A tryptophan lies among the aromatic, aliphatic and charged side chains that form the binding site on this target, a two-component system response regulator from Actinomycetes. Its partner is an 85-residue minibinder. All structures and binding outcomes described here are computed, and none has been tested by experiment.

Target sequence: MDDSRHEVRRAGRTVELSPTEYRLLNYLLSHQGHVLSRAQILEAVWQYDFGGDTVVVERFISNLRRKIDQGHAPLLHTVRGVGYTLREQAHK

Starting binder sequence: SPPPIELSEEEMEEVVKIVVERLKSREERIKFLRFMLRVASDPGNGAETILALLSHKTGIPIDTNISERKKKRIIEILKELLAQQ

A model of the two together, with the target as the first chain:
């Protein structure tokens, strides 16, 4: 029995997130509008402050973006060379 | 781009050991192994993400599309290596 899924809503659609995807989304939401570096995300979500390896962050961001933004106005934005941010488009 | 290589269970263990052994201190190895376990334990894409990480660190084009048996094996390998520290 898999009870490790979390539900969130986007534009009237229920989206199921893995526990790690949910923690990632919560971190992004708690800093909504701010650009978070890959190192900040790595430490906050996986409690890892030793290296600068970005692959883990990139894959979970990609999975999260696919689940929450596909077919809709993007909320999860890449700031090239800096990190990621969650924000709404202007007007609505 | 290079064709992906599907690792055997034994090859997965060797690649993990190679990456972990690059870390000189016991503390660093423990931190890294615990981190890898946290990643791998996510039921969505944890195991595939570990393979992608290993591919990046070694330069080997590792195929991340693997059987459920191999996904379980990754977790076993990480736990065994952590216990050996």

The binder's second helix lies against target Trp46, Tyr48 and Phe50, its third helix against target Val55, Val56 and Arg59, and the connecting loop against target Ser18, Pro19 and Thr20. Each design makes one swap in the reference, meaning the best binder so far, which is initially the starting sequence.

The first design swaps threonine 49 to glutamine. In the binder's third helix, Thr49 rests against target Val56, Arg59 and Phe60 and hydrogen-bonds to the arginine. The swap is predicted to destabilize the complex severely. No reliable bound arrangement emerges, so the reason is an inference: a long polar side chain may fit poorly against this largely nonpolar patch.

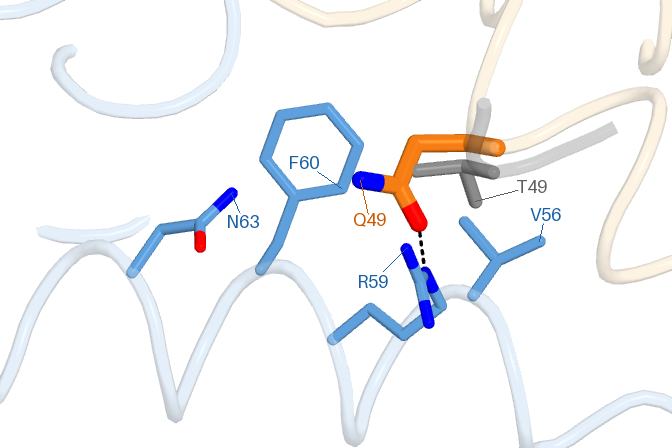
Threonine 49 to glutamine, with the old side chain in gray, the new one in orange, and target Val56, Arg59, Phe60 and Asn63 in blue. The close-ups each come from a single predicted structure, whose polar contacts are dashed; only those that persist from model to model count as bonds in the text.

Glycine 44 to isoleucine alters a binder loop residue that only grazes target Ser18. The variant's predicted affinity decreases. Ile44 makes fuller contact with that serine, but a branched side chain probably restricts a backbone that benefits from glycine's freedom to turn.

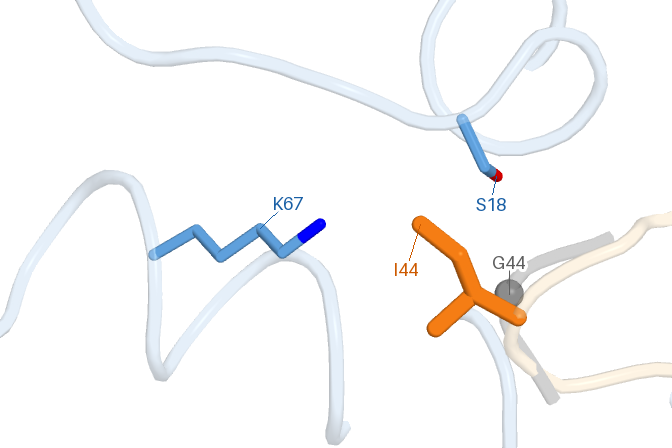
Glycine 44 to isoleucine, with target Ser18 and Lys67.

In the same loop, aspartate 42 to threonine replaces a residue that hydrogen-bonds to target Ser18 and to both the side chain and backbone of target Thr20, while lying against Thr20 and Phe60. The computed effect on binding is strongly unfavorable, and the binder cannot be placed with confidence. A carboxylate suits the hydroxyls and exposed backbone amides at the start of a helix, an arrangement that neutral threonine is unlikely to reproduce.

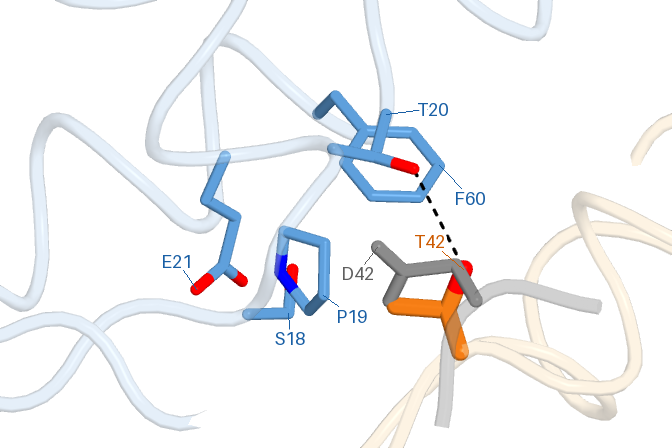
Aspartate 42 to threonine, with target Ser18, Pro19, Thr20, Glu21 and Phe60.

Valine 39 to asparagine changes a residue of the binder's second helix that nestles against target Trp46 and Val56. This form is expected to grip the target far less tightly. Its bound position is uncertain, but burying an amide between hydrophobic side chains would plausibly strip away its water without supplying replacement hydrogen bonds.

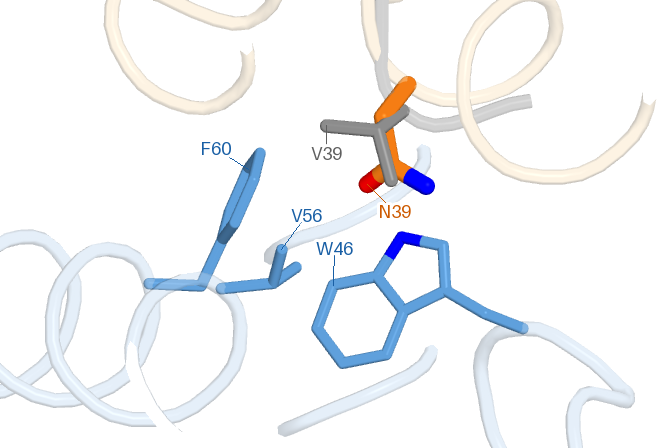
Valine 39 to asparagine, overlaid on the reference's pose, with target Trp46, Val56 and Phe60.

Proline 43 to aspartate concerns the loop residue that sits against target Pro19. This binder should bind much less avidly than the reference, and it yields no dependable model of the complex. Proline offers both a compact nonpolar surface and a constrained backbone, so its loss may also unsettle the neighboring binder Asp42.

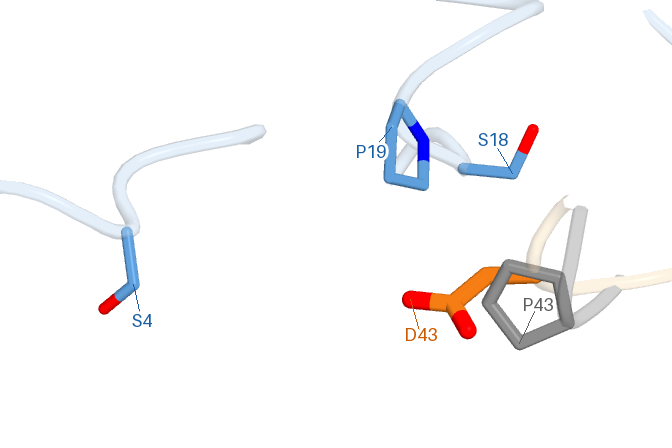
Proline 43 to aspartate, with target Ser4, Ser18 and Pro19.

Alanine 52 to glycine removes a methyl group in the binder's third helix that contacts target Arg59. Predicted binding is much worse. Gly52 only brushes target Val55, and binder Thr49 loses its hydrogen bond to target Arg59. Glycine probably leaves a small gap and makes the helix less stable. The starting sequence remains the reference.

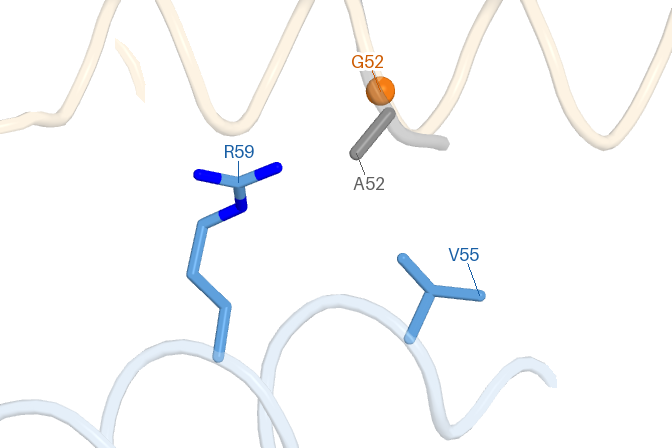
Alanine 52 to glycine, with target Val55 and Arg59.

Arginine 38 to glutamine changes a residue in the binder's second helix that lies along target Trp46 and hydrogen-bonds to its backbone. The swap is predicted to stabilize the complex. Gln38 keeps both interactions and adds a hydrogen bond to target Arg23. A neutral amide probably suits this neighborhood better than another positive charge, since it can accept a hydrogen bond from the target arginine without repelling it. This design becomes the reference, and Gln38 is carried forward.

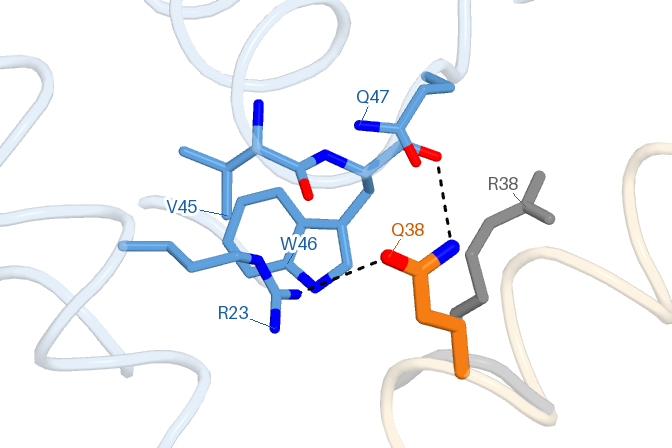
Arginine 38 to glutamine, with target Arg23, Val45, Trp46 and Gln47.

Glutamate 48 to tyrosine alters a third-helix residue in marginal contact with target Arg59. Modelled affinity falls sharply. The new ring leans on that arginine, but binder Ala52 loses its own packing there, and binder Gln38 loses its hydrogen bond to target Arg23. The ring may displace existing contacts, and the swap also removes a negative charge that could complement target Arg59.

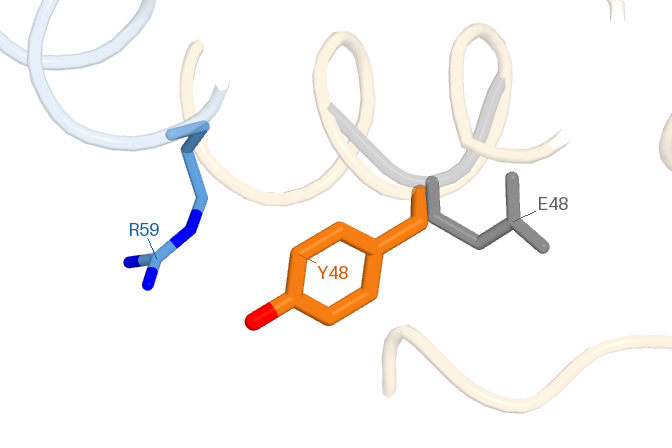
Glutamate 48 to tyrosine, with target Arg59.

Threonine 64 to serine trims a binder loop residue that just reaches target Arg59. The predicted effect on binding is essentially neutral. Ser64 makes the same glancing contact, which suggests that the missing methyl contributes little at this edge of the interface. The reference keeps threonine.

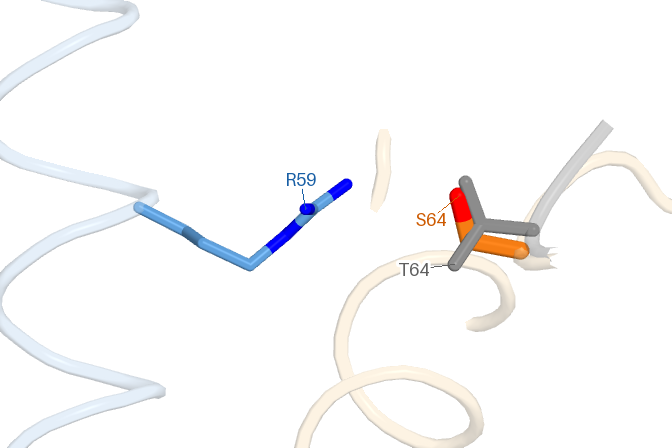
Threonine 64 to serine, with target Arg59.

Alanine 52 to glutamine lengthens the small binder side chain that abuts target Arg59. This form is expected to hold the target far less tightly. Gln52 lies against target Val55 instead, while target Asp53 gains a contact with binder Leu53 and a salt bridge with binder Lys57. These additions may reflect a helix shifting to make room for a larger residue, at a cost to the overall fit.

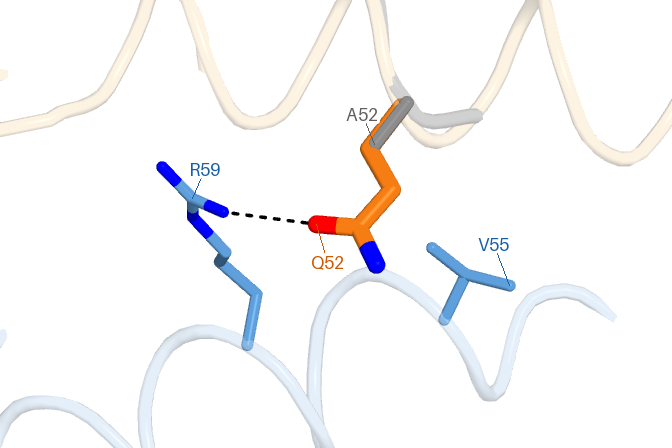
Alanine 52 to glutamine, with target Val55 and Arg59.

Proline 43 to methionine exchanges the ring that meets target Pro19 for a long nonpolar chain. The resulting binder should bind far less avidly than the reference. Its placement on the target is unresolved. Together with the aspartate result, this suggests that the position depends on proline's shape and backbone constraint, which hydrophobicity alone does not replace.

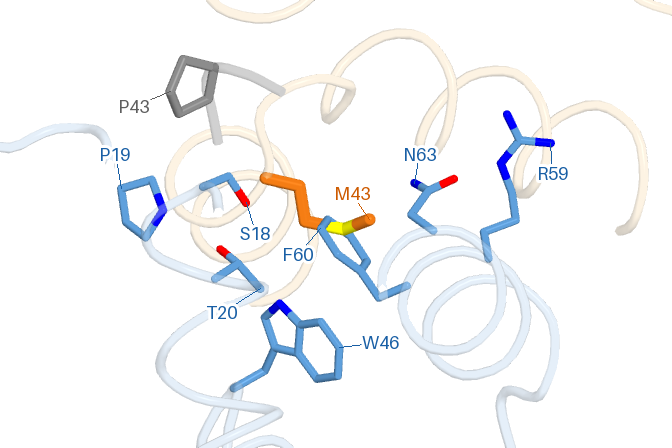
Proline 43 to methionine, overlaid on the reference's pose, with target residues including Ser18, Pro19, Thr20 and Phe60.

Phenylalanine 35 to leucine changes a second-helix residue surrounded by target Leu42, Trp46, Tyr48 and Val56. The prediction is much worse. Of these partners Leu35 keeps only Tyr48, and it picks up target Phe50. Nearby contacts rearrange: binder Glu28 and Lys31 leave Phe50, binder Leu53 meets it, and binder Gln38 loses its bond to target Arg23. Leucine apparently lacks the reach and flat surface needed to fill this hydrophobic pocket.

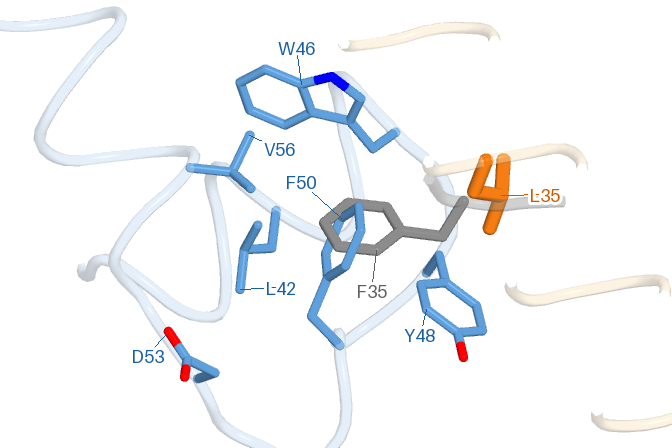
Phenylalanine 35 to leucine, with target Leu42, Trp46, Tyr48, Phe50, Asp53 and Val56.

One helical turn away, lysine 31 to tyrosine replaces a side chain resting on target Phe50. The swap is predicted to destabilize the complex. Tyr31 nevertheless contacts target Tyr48 and Phe50 and hydrogen-bonds to the backbone of target Gln47 and to the backbone and side chain of target Asp49. Binder Leu23 also reaches target Phe50, and binder Leu53 and Lys57 engage target Asp53. The contacts do not explain the decline.

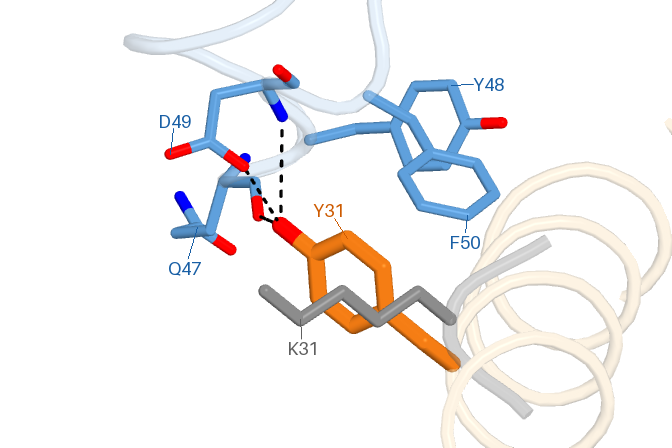
Lysine 31 to tyrosine, with target Gln47, Tyr48, Asp49 and Phe50.

Threonine 49 to isoleucine returns to the binder residue that touches target Val56, Arg59 and Phe60 and hydrogen-bonds to the arginine. Predicted affinity increases. Ile49 keeps the same neighbors without the hydrogen bond, and binder Asn45 gains one to target Asn63. Binder Gln38 gives up its bond to target Arg23, and binder Ala52 loosens its contact with target Arg59. Isoleucine retains threonine's branching while adding nonpolar surface, which probably suits this patch in a way that glutamine does not. The design, carrying Gln38 and Ile49, becomes the reference.

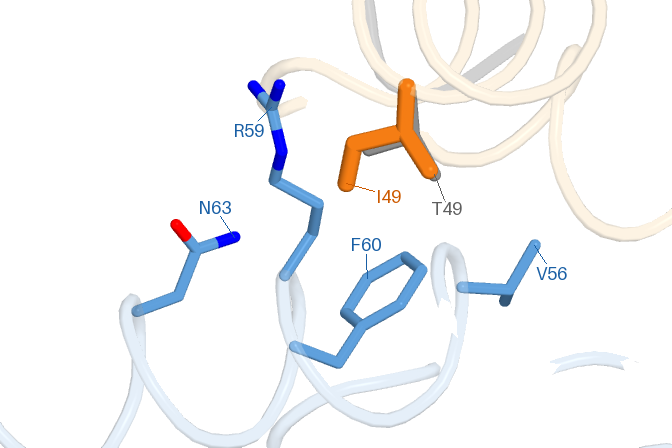
Threonine 49 to isoleucine, with target Val56, Arg59, Phe60 and Asn63.

Phenylalanine 32 to tyrosine adds a hydroxyl to a second-helix ring that lies against target Tyr48. The computed effect on binding is roughly neutral. Tyr32 preserves the contact, so the ring seems to do the work, with the hydroxyl simply tolerated. The swap is not carried forward.

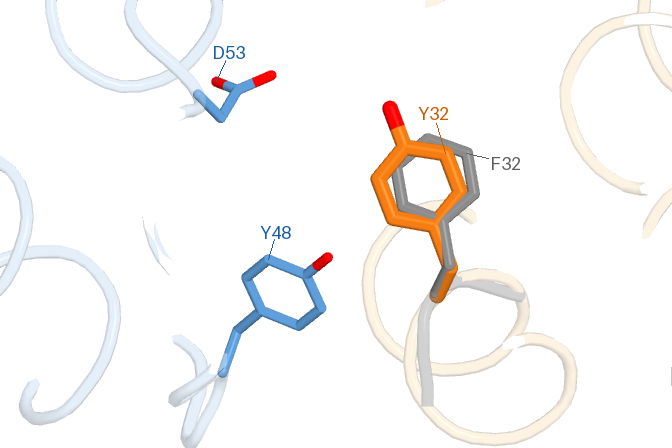
Phenylalanine 32 to tyrosine, with target Tyr48 and Asp53.

Aspartate 42 to glutamate extends the binder loop residue that hydrogen-bonds to target Ser18 and Thr20 and touches target Phe60. This form is predicted to grip the target much less tightly. Glu42 still bonds to both side chains, but it misses the Thr20 backbone and brings its charge close to target Glu21. Binder Gln38 also loses its bond to the backbone of target Trp46. Alongside the threonine result, this implies that the site needs a carboxylate held at aspartate's shorter reach.

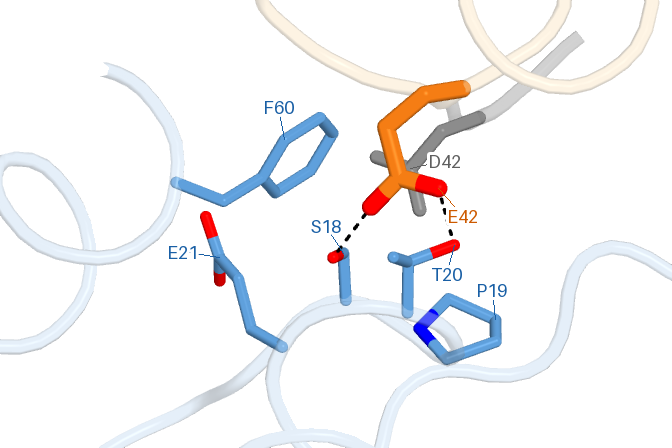
Aspartate 42 to glutamate, with target Ser18, Pro19, Thr20, Glu21 and Phe60.

Alanine 52 to arginine changes a binder residue that, in the current reference, only skims target Val55 and Arg59. This binder should bind far less avidly than the reference. Arg52 presses against target Arg59, bringing like charges together, and binder Leu53 leaves target Val55. A new salt bridge between binder Lys57 and target Asp53 does not compensate. Repulsion probably adds to the crowding inferred for glutamine at this position.

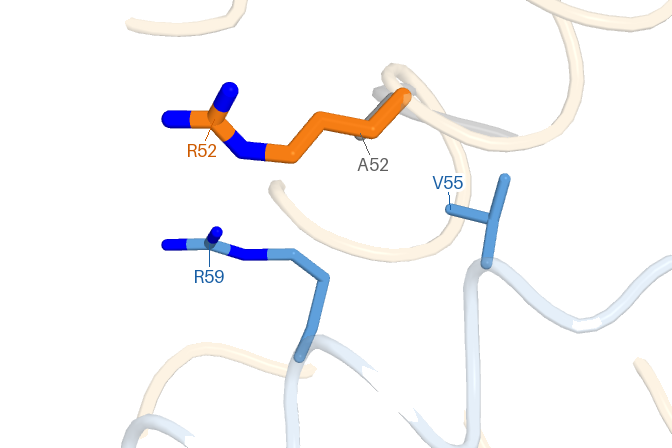
Alanine 52 to arginine, with target Val55 and Arg59.

The best design overall combines arginine 38 to glutamine with threonine 49 to isoleucine. Its predicted binding is far better than that of the starting binder, and its interface is modelled with confidence.

Final binder sequence: SPPPIELSEEEMEEVVKIVVERLKSREERIKFLRFMLQVASDPGNGAEIILALLSHKTGIPIDTNISERKKKRIIEILKELLAQQ

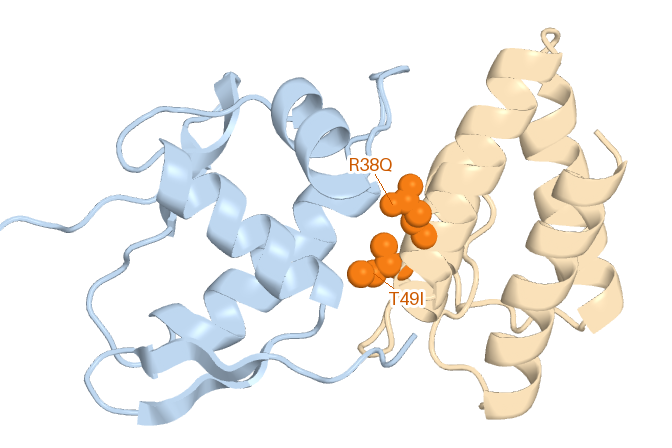
The final complex, with the target in pale blue, the binder in pale orange and the side chains that differ from the start as orange spheres.

The predictions favor a binder that covers the target's Trp46, Val56 and Phe60 with well-fitted nonpolar side chains: an aromatic ring at binder position 35, valine at 39 and isoleucine at 49. Beside this core, either phenylalanine or tyrosine at binder position 32 serves against target Tyr48, and neutral glutamine is preferred to arginine at 38, near target Arg23. In the binder's loop, they favor Asp42 for its hydrogen bonds to target Ser18 and Thr20, followed by Pro43 and Gly44. Binder position 52 does best with alanine, as both smaller and larger replacements fare poorly.

The changes to avoid in the binder, according to the same predictions, are polar amides at 39 or 49, a smaller aliphatic residue at 35, altered length or charge at 42, loss of the loop's proline or glycine, and positive charge beside target Arg59. Tyrosine at binder position 31 or 48 is also disfavored despite the contacts it adds, which suggests that this target rewards matching shape and polarity more than extra contact alone.